# Single swaps in a nanobody against a jacalin-like lectin domain

The target was a jacalin-like lectin domain protein from the fungus Mycena albidolilacea, and the sequence used may be one domain of a larger protein. The site lay across several β-strands and adjoining loops, where nonpolar side chains sat among glutamines and acidic residues.

Target sequence: MTLHGGNGGEPFDDGTGGSVRPRLSAIIVRYGWRLDFIQCQYDDGTFTQGHGGEGGQEQVFQLLPDEHIVSISGRSADEVDGIQFTTNTGRQSPYFGGSGGNAFVDPAPQGMRLYSFRGRSAARVDALAPNWV

Starting nanobody (VHH, 118 residues): QVQLVESGGGLVRPGGSLRLSCAASGSTSRILTYGWYRQAPGKQRELVARILLFGVTKYADSVKGRFTISRDNAKNAVYLQMNSLKPEDTAVYYCNANKYGIDPEEYWGQGTQVTVSS

Predicted complex (target, then binder):
Amino acid sequence: MTLHGGNGGEPFDDGTGGSVRPRLSAIIVRYGWRLDFIQCQYDDGTFTQGHGGEGGQEQVFQLLPDEHIVSISGRSADEVDGIQFTTNTGRQSPYFGGSGGNAFVDPAPQGMRLYSFRGRSAARVDALAPNWV
Amino acid sequence: QVQLVESGGGLVRPGGSLRLSCAASGSTSRILTYGWYRQAPGKQRELVARILLFGVTKYADSVKGRFTISRDNAKNAVYLQMNSLKPEDTAVYYCNANKYGIDPEEYWGQGTQVTVSS
């Protein structure tokens, strides 16, 4: 299990849910030359806390019915430079971020799906890893 | 800082139709999701329908095929078309909105009564 990015910012971990685990329905991002912000929404209308800051441009990646995320990919170094999501149907989000850093791919273990994130953040997202469930 | 105002409730016979409206006002940027919930006397509030920013919807099983949620982002409004109404649909219907951000926020309307009876 690998954090992508660096050691700046403060740690966060949105966890894997409790006995009730709503379905991930959307991911909100802000980005520019780096990933500035990330937050999950679930199909019961609840959100994780938002992680990062107000910089960059904002986009919502909404999952289709019966879709779930099976891989994250991107680029990172001292921070997360960018991120892209791939669903179980093969649909990909836009790439959210810039061209710096080194490429990574973090696929879900077989039969699992993205639930939330853990990482480090301050004004931007300093490090990120998926919480697979 | 967001107000939600429902309208369109009333009394209708079984098999009839109603259209509920909810107008959002105030600081409505970043509202990602609107929903309709209902609460009958002595029961817990339950989801009826939810609609995300780009039109993806979710419905309670009990209303699928009969109810349709829609939204008009330019007007900051959400609607619930209710067809083939049954006595079991009698409830107070509440509009719900969810805003994203570092500290996400949830807003509720005051509710509108729907009564389905002979």
């Amino acid at each position: 299990m690998t954090l992508h990015g660096g050691n700046g910012g403060e740690p966060f971990d949105d966890g894997t849910g409790g006995s009730v685990r709503p379905r991930l329905s959307a991911i909100i991002v802000r980005y520019g030359w780096r990933l500035d912000f990330i937050q999950c929404q679930y199909d019961d209308g609840t959100f994780t806390q938002g992680h990062g800051g107000e910089g960059g441009q904002e986009q919502v990646f909404q999952l289709l019915p019966d879709e779930h995320i099976v891989s994250i990919s991107g680029r990172s170094a001292d921070e997360v430079d960018g991120i892209q999501f791939t669903t179980n149907t093969g649909r990909q989000s836009p790439y959210f971020g810039g061209s710096g850093g080194n490429a990574f791919v973090d696929p879900a273990p077989q039969g699992m799906r993205l639930y939330s994130f853990r990482g480090r953040s301050a004004a931007r997202v300093d490090a990120l890893a998926p919480n697979w469930v | 800082q967001v107000q939600l105002v429902e309208s369109g409730g009333g009394l209708v016979r079984p098999g009839g139709s109603l259209r509920l409206s909810c107008a959002a006002s105030g600081s409505t940027s970043r509202i990602l999701t609107y929903g309709w919930y209902r609460q009958a006397p002595g029961k817990q509030r339950e989801l009826v329908a939810r609609i995300l920013l780009f039109g993806v919807t979710k419905y309670a099983d009990s209303v699928k095929g009969r109810f349709t949620i829609s939204r008009d982002n330019a007007k900051n409004a959400v609607y619930l078309q209710m067809n083939s109404l049954k006595p079991e649909d009698t409830a107070v219907y509440y509009c719900n909105a969810n805003k994203y951000g570092i500290d996400p926020e949830e807003y509720w309307g005051q509710g509108t009564q729907v009564t389905v009876s002979s």

All structures and outcomes here came from computation, and no affinity was measured. Residues are numbered sequentially along each chain, without an antibody numbering scheme.

In the starting model, the binder's CDR1 and CDR3 loops met over the target's Ile28, Phe47 and Val60. CDR1 also reached the target's Glu54 and Glu58, while CDR2 lay against its Asp43, Asp44, Gln62 and Pro65. Each design made one swap in the parent sequence, meaning the best design up to that point, and was compared with it.

## N98D

Asn98 in the binder's CDR3, which rested against the target's Gly45 and Phe47, became aspartate. Predicted affinity was lower, and the complex could not be modelled reliably. Aspartate is close to asparagine in size, so the likely cost was placing a negative charge beside a nonpolar ring.

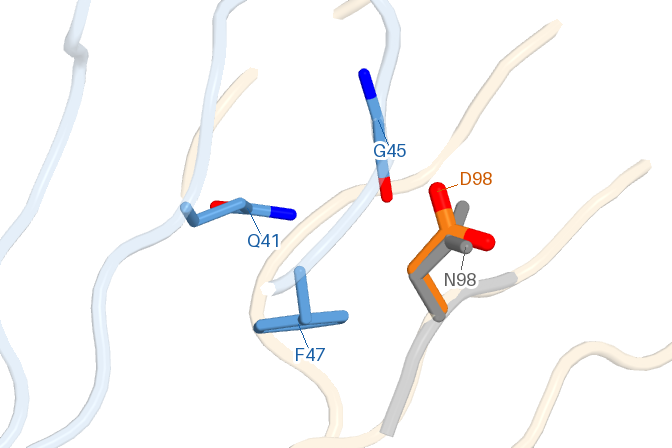
The N98D swap, with the old side chain in gray, the new one in orange, and target Gln41, Gly45 and Phe47 in blue. Only one of the repeated predictions is pictured each time, with dashes for its possible hydrogen bonds; a bond that most other predictions lack is treated as absent in the text.

## N98F

The same Asn98, beside target Gly45 and Phe47, was changed to phenylalanine. This design scored about level with the parent sequence, which was retained. The ring kept both contacts and added target Thr46. Elsewhere, binder Phe54 reached target Val60 and binder Pro104 reached target Gln49, but binder Val56 left target Pro65 and binder Lys58 lost its salt bridge to target Asp43. The gains and losses may have cancelled.

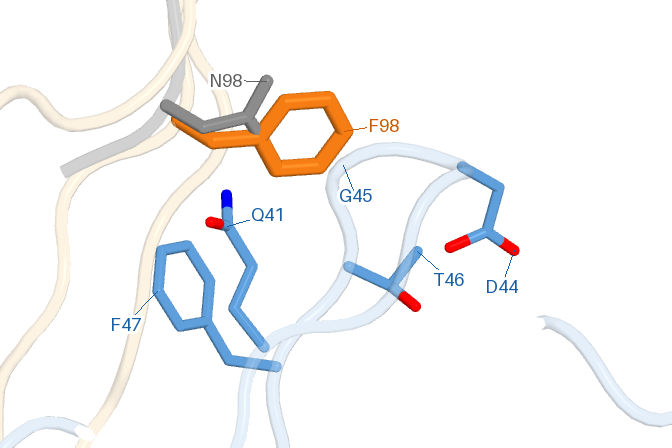
The N98F swap beside target Gly45, Thr46 and Phe47.

## L32F

Leu32 in CDR1 sat among the target's Ile28, Gln41, Phe47 and Val60, and phenylalanine took its place. The calculation disfavored the swap and gave no dependable binding geometry. A rigid ring probably fitted this enclosed space less well than a branched aliphatic chain.

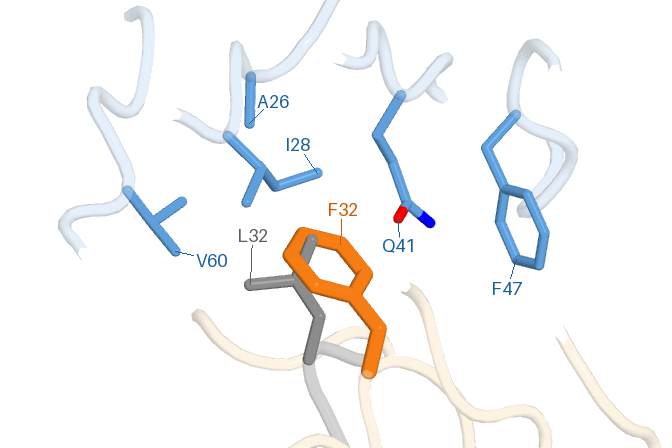
The L32F swap among target Ile28, Gln41, Phe47 and Val60.

## R50K

Lysine replaced Arg50 in CDR2, which lay against the target's Asp43 and Asp44 and hydrogen-bonded to their backbone. The design came out behind in the prediction, with its placement uncertain. Positive charge alone was apparently insufficient at this acidic loop, perhaps because lysine lacks arginine's flat hydrogen-bonding group.

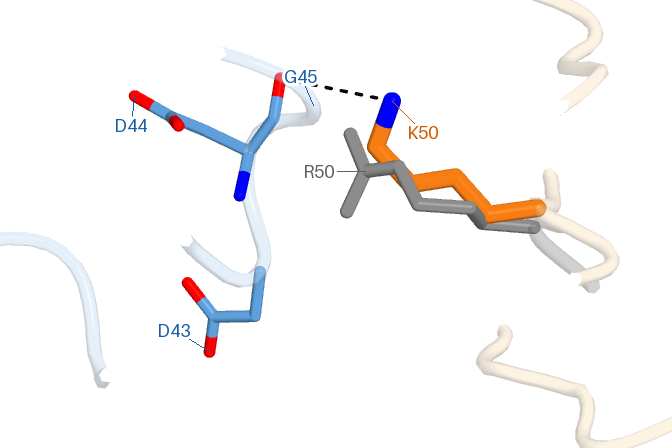
The R50K swap next to target Asp43, Asp44 and Gly45.

## L32Y

Binder Leu32, in contact with target Ile28, Gln41, Phe47 and Val60, was swapped for tyrosine. Predicted affinity was much lower, and no trustworthy complex emerged. Tyrosine adds a hydroxyl to phenylalanine's bulk, and the difficulty of burying that polar group could explain the larger penalty.

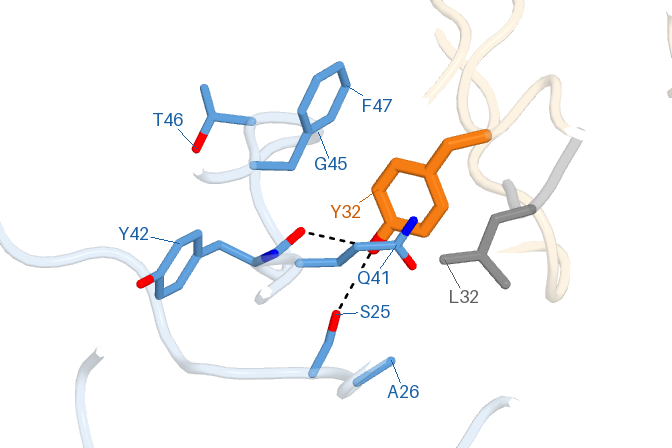
The L32Y swap with target Ala26, Gln41, Tyr42 and Phe47.

## G101D

Gly101 in CDR3, whose backbone hydrogen-bonded to target Gln39, became aspartate. The prediction was essentially unchanged, and the swap was not kept. The backbone bond survived, while the new carboxylate sat near the like charge of target Glu54. There seemed to be room for a short polar side chain, but little for it to gain.

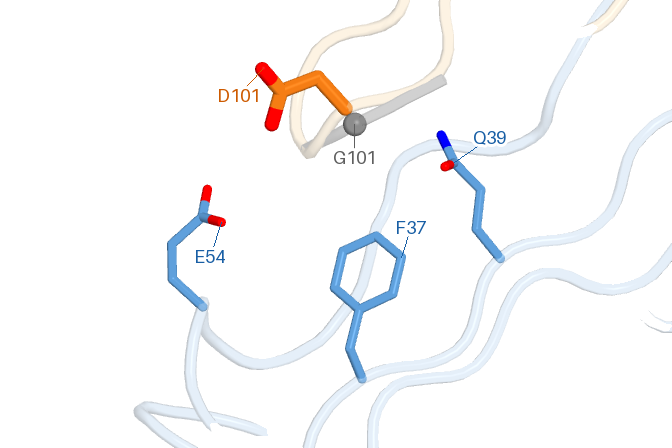
The G101D swap near target Phe37, Gln39 and Glu54.

## L53V

Leu53 in CDR2 only grazed target Gln62 and was shortened to valine. The design scored about the same as the parent sequence, so leucine stayed. Valine made equally marginal contact, and neighboring binder Phe54 picked up target Val60. A side chain so lightly engaged probably had little to lose.

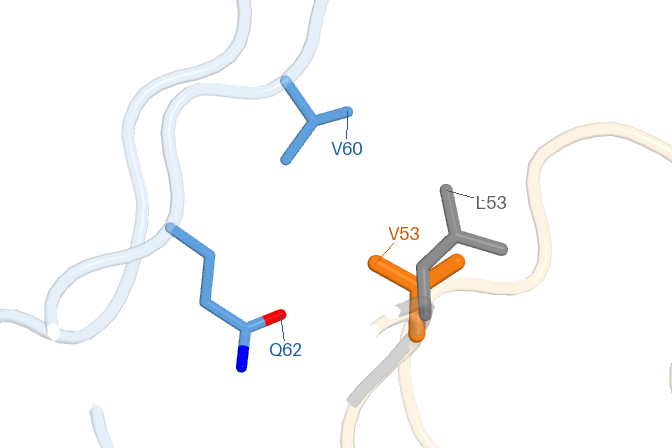
The L53V swap with target Val60 and Gln62.

## G101L

Leucine was substituted for binder Gly101, the backbone partner of target Gln39. The design was predicted to bind far worse and could not be placed with confidence. Since aspartate had been tolerated, a strict need for glycine was unlikely. Leucine's larger, nonpolar side chain may have disturbed the loop in this partly polar setting.

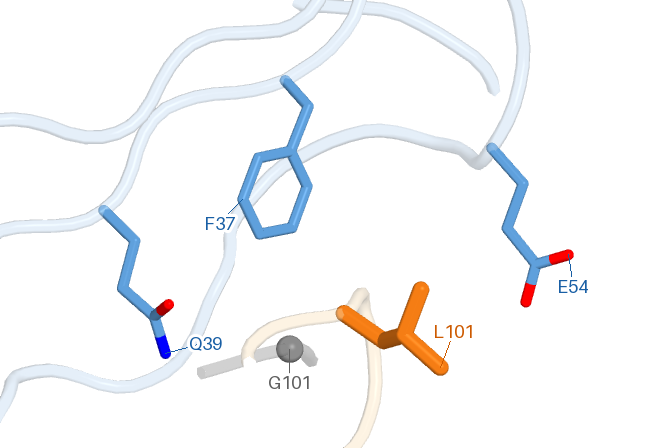
The G101L swap near target Phe37, Gln39 and Glu54.

## L32P

Proline replaced binder Leu32 in its niche among target Ile28, Gln41, Phe47 and Val60. This design scored far below the parent sequence, leaving no reliable contacts to inspect. Proline has less reach than leucine and constrains the backbone, so it may have both weakened the packing and distorted CDR1.

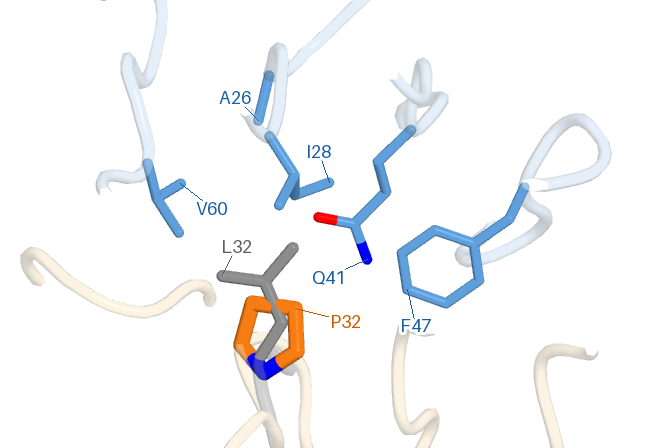
The L32P swap among target Ile28, Gln41, Phe47 and Val60.

## Y100S

Tyr100 in CDR3 covered target Ile28, Phe47, Glu58 and Val60 and hydrogen-bonded to Glu58. It was changed to serine. Predicted affinity hardly moved, and tyrosine was retained. Serine touched only target Phe47, while binder Phe54 gained target Val60 and binder Lys58 lost its salt bridge to target Asp43. The contacts did not explain why so much could be removed at so little cost.

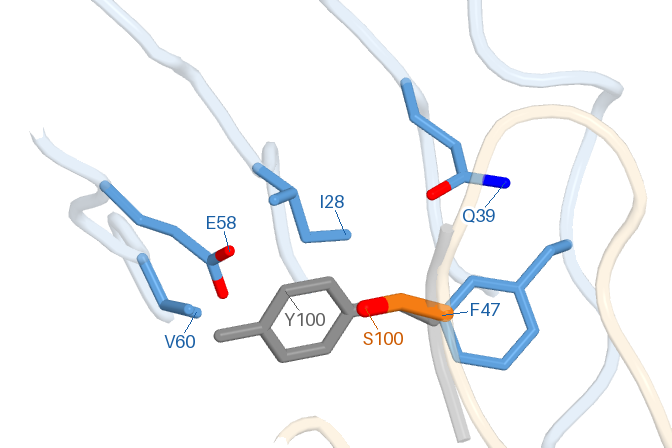
The Y100S swap with target Ile28, Phe47, Glu58 and Val60.

## T33S

Thr33 in CDR1, which hydrogen-bonded to target Gln41, was changed to serine. The calculation strongly favored this design, and it became the parent sequence. Serine kept the hydrogen bond. Binder Arg50 gave up its packing and backbone bond with target Asp43 and met target Gly45, while binder Pro104 gained target Gln49. Removing threonine's methyl group may have let the loops settle more comfortably, although these small shifts did not clearly account for so large a gain.

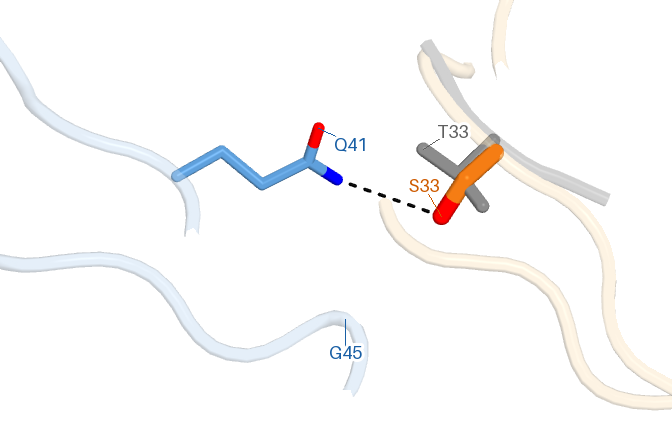
The T33S swap beside target Gln41 and Gly45.

## R30Y

The binder's Arg30, in CDR1, formed salt bridges with target Glu54 and Glu58 while lying close to the target's own Arg30. With tyrosine in its place, the design fell far behind in the prediction and had no well-defined binding mode. A neutral ring cannot form those salt bridges, which had probably outweighed any repulsion between the arginines.

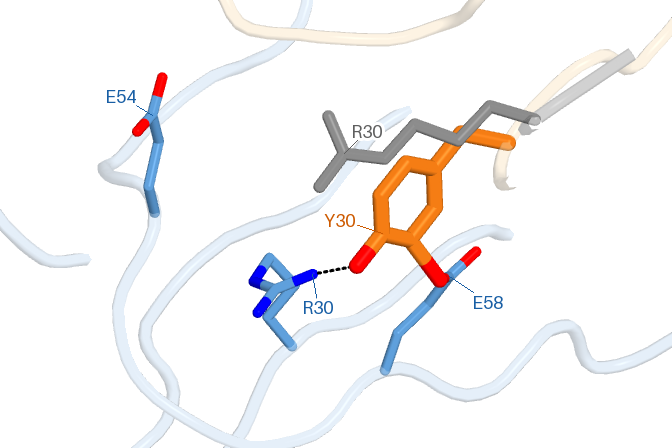
The binder's R30Y swap facing target Arg30, Glu54 and Glu58.

## V56I

Val56 in CDR2 leaned on target Gln62 and Pro65 and was lengthened to isoleucine. The calculation showed no clear preference, so valine remained. Isoleucine kept those contacts and reached target Leu64, suggesting that a little extra packing here was worth little.

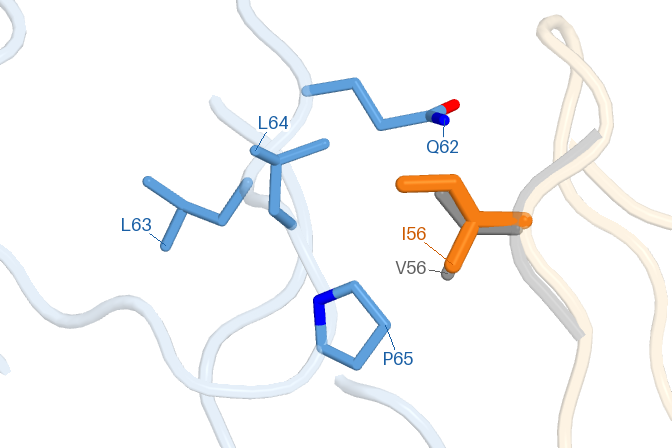
The V56I swap alongside target Gln62, Leu64 and Pro65.

## R30V

Valine replaced binder Arg30, the salt-bridge partner of target Glu54 and Glu58. Predicted affinity dropped sharply, and the modelled arrangement was unreliable. A small aliphatic residue had now fared like a large aromatic one, pointing to the loss of arginine's long, positively charged side chain as the likely common cause.

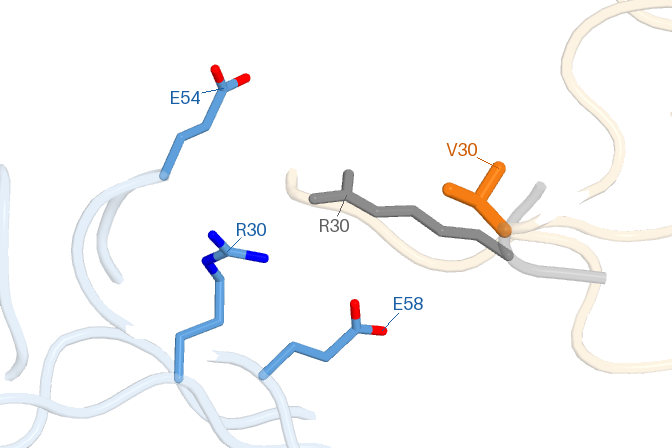
The binder's R30V swap facing target Arg30, Glu54 and Glu58.

## L52F

Leu52 in CDR2, which rested on target Gln62, became phenylalanine. The design was predicted to bind better, and the swap joined T33S in the parent sequence. The ring lay against target Ser25, Gln41 and Asp43 instead of Gln62, and binder Leu53 gained contact with target Val60. The broader side chain probably covered surface that leucine had left open.

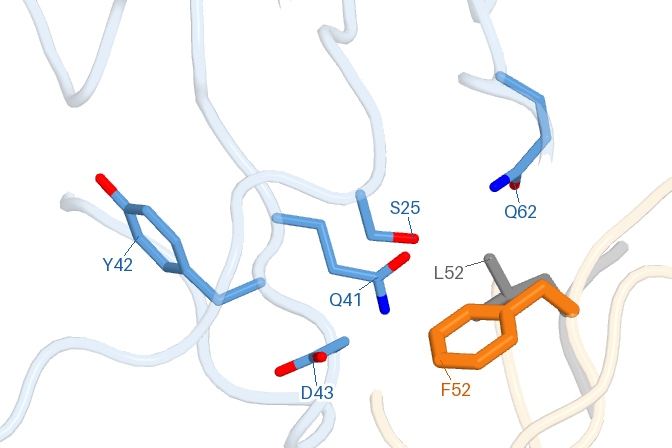
The L52F swap with target Ser25, Gln41, Asp43 and Gln62.

## R50H

Binder Arg50, by now lying against target Asp44 and Gly45, was swapped for histidine. The design came out ahead in the prediction and became the parent sequence. Histidine only brushed target Asp43, Asp44 and Gly45, so direct contacts did not explain the gain. A compact ring may have been easier to accommodate than a long charged chain such as arginine or lysine, although lysine had been tried in an earlier parent sequence.

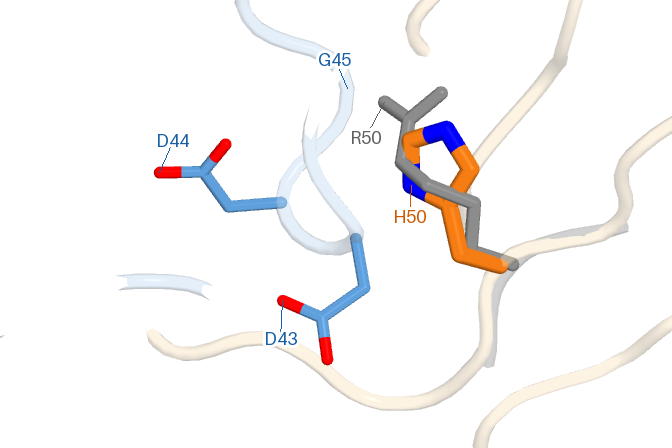
The R50H swap next to target Asp43, Asp44 and Gly45.

## Y100F

Phenylalanine replaced binder Tyr100, which at this stage touched target Ile28, Phe47 and Glu58 and hydrogen-bonded to the glutamate. The design scored on a par with the parent sequence and was not carried forward. The ring kept its packing without the hydrogen bond, and binder Asp103 gained a hydrogen bond to target Gln49. Together with the serine result, this suggested that the bond to Glu58 was dispensable.

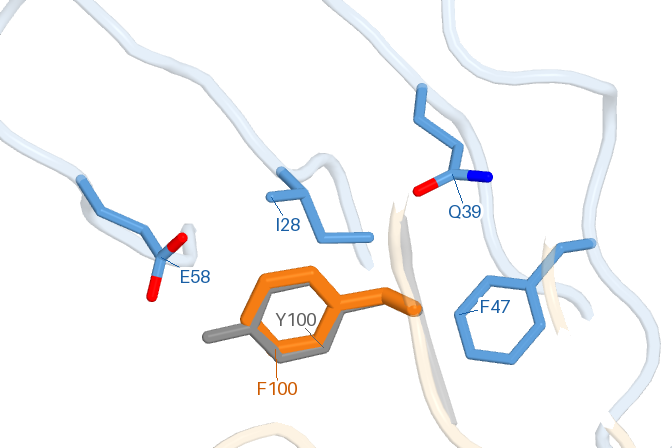
The Y100F swap with target Ile28, Phe47 and Glu58.

## D103G

Asp103 in CDR3, in only glancing contact with target Gln49, became glycine. Predicted affinity was lower, so aspartate stayed. Glycine made similarly faint contact, leaving no clear explanation at the interface. Its flexibility may have loosened the loop between binder Ile102 and Pro104, both of which rested on the target.

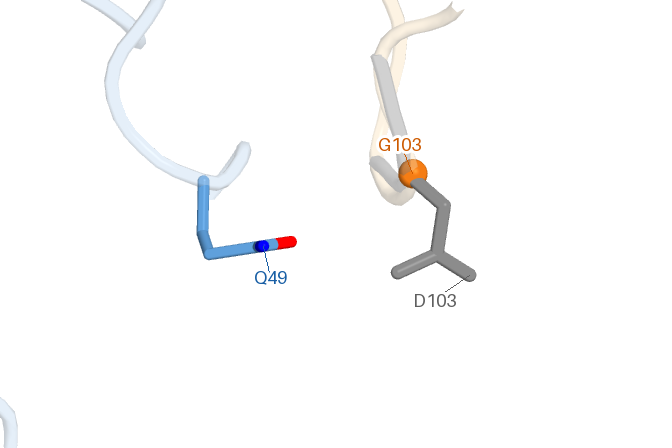
The D103G swap near target Gln49.

## T33S+R50H+L52F

The best design overall carried T33S+R50H+L52F. It was predicted to bind far better than the starting nanobody, and its interface was modelled with confidence.

Final sequence: QVQLVESGGGLVRPGGSLRLSCAASGSTSRILSYGWYRQAPGKQRELVAHIFLFGVTKYADSVKGRFTISRDNAKNAVYLQMNSLKPEDTAVYYCNANKYGIDPEEYWGQGTQVTVSS

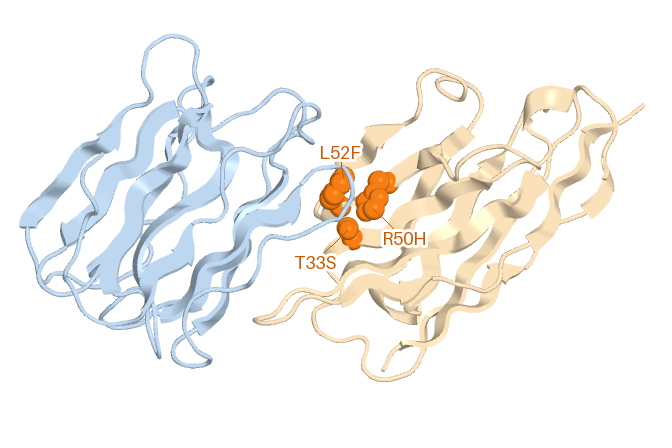
The whole final complex, with the target in pale blue, the binder in pale orange, and the side chains changed by T33S+R50H+L52F as orange spheres.

## What the predictions favored against this target

The clearest preferences lay in CDR1. The predictions favored arginine at binder position 30 to pair with target Glu54 and Glu58, leucine at 32 to fit among target Ile28, Phe47 and Val60, and serine over threonine at 33 as a small hydrogen-bonding partner for target Gln41.

In CDR2 they favored an aromatic ring at 52, against target Ser25, Gln41 and Asp43, and a compact histidine at 50. In the final model, the target's acidic loop also received a salt bridge from binder Lys58 and a hydrogen bond to its backbone from framework Tyr37, neither of which was varied.

CDR3 made backbone hydrogen bonds from Gly101 to target Gln39 and from Ile102 to target Gly50, while its Asn98, Tyr100 and Pro104 gathered around target Phe47. Binder position 100 tolerated both serine and phenylalanine, and positions 53 and 56 accepted similar aliphatic residues, all without predicted gain.

The predictions argued against neutral replacements at binder position 30, aromatic rings or proline at 32, and a bulky nonpolar side chain at 101. Lysine at 50, a negative charge at 98 and glycine at 103 were also disfavored.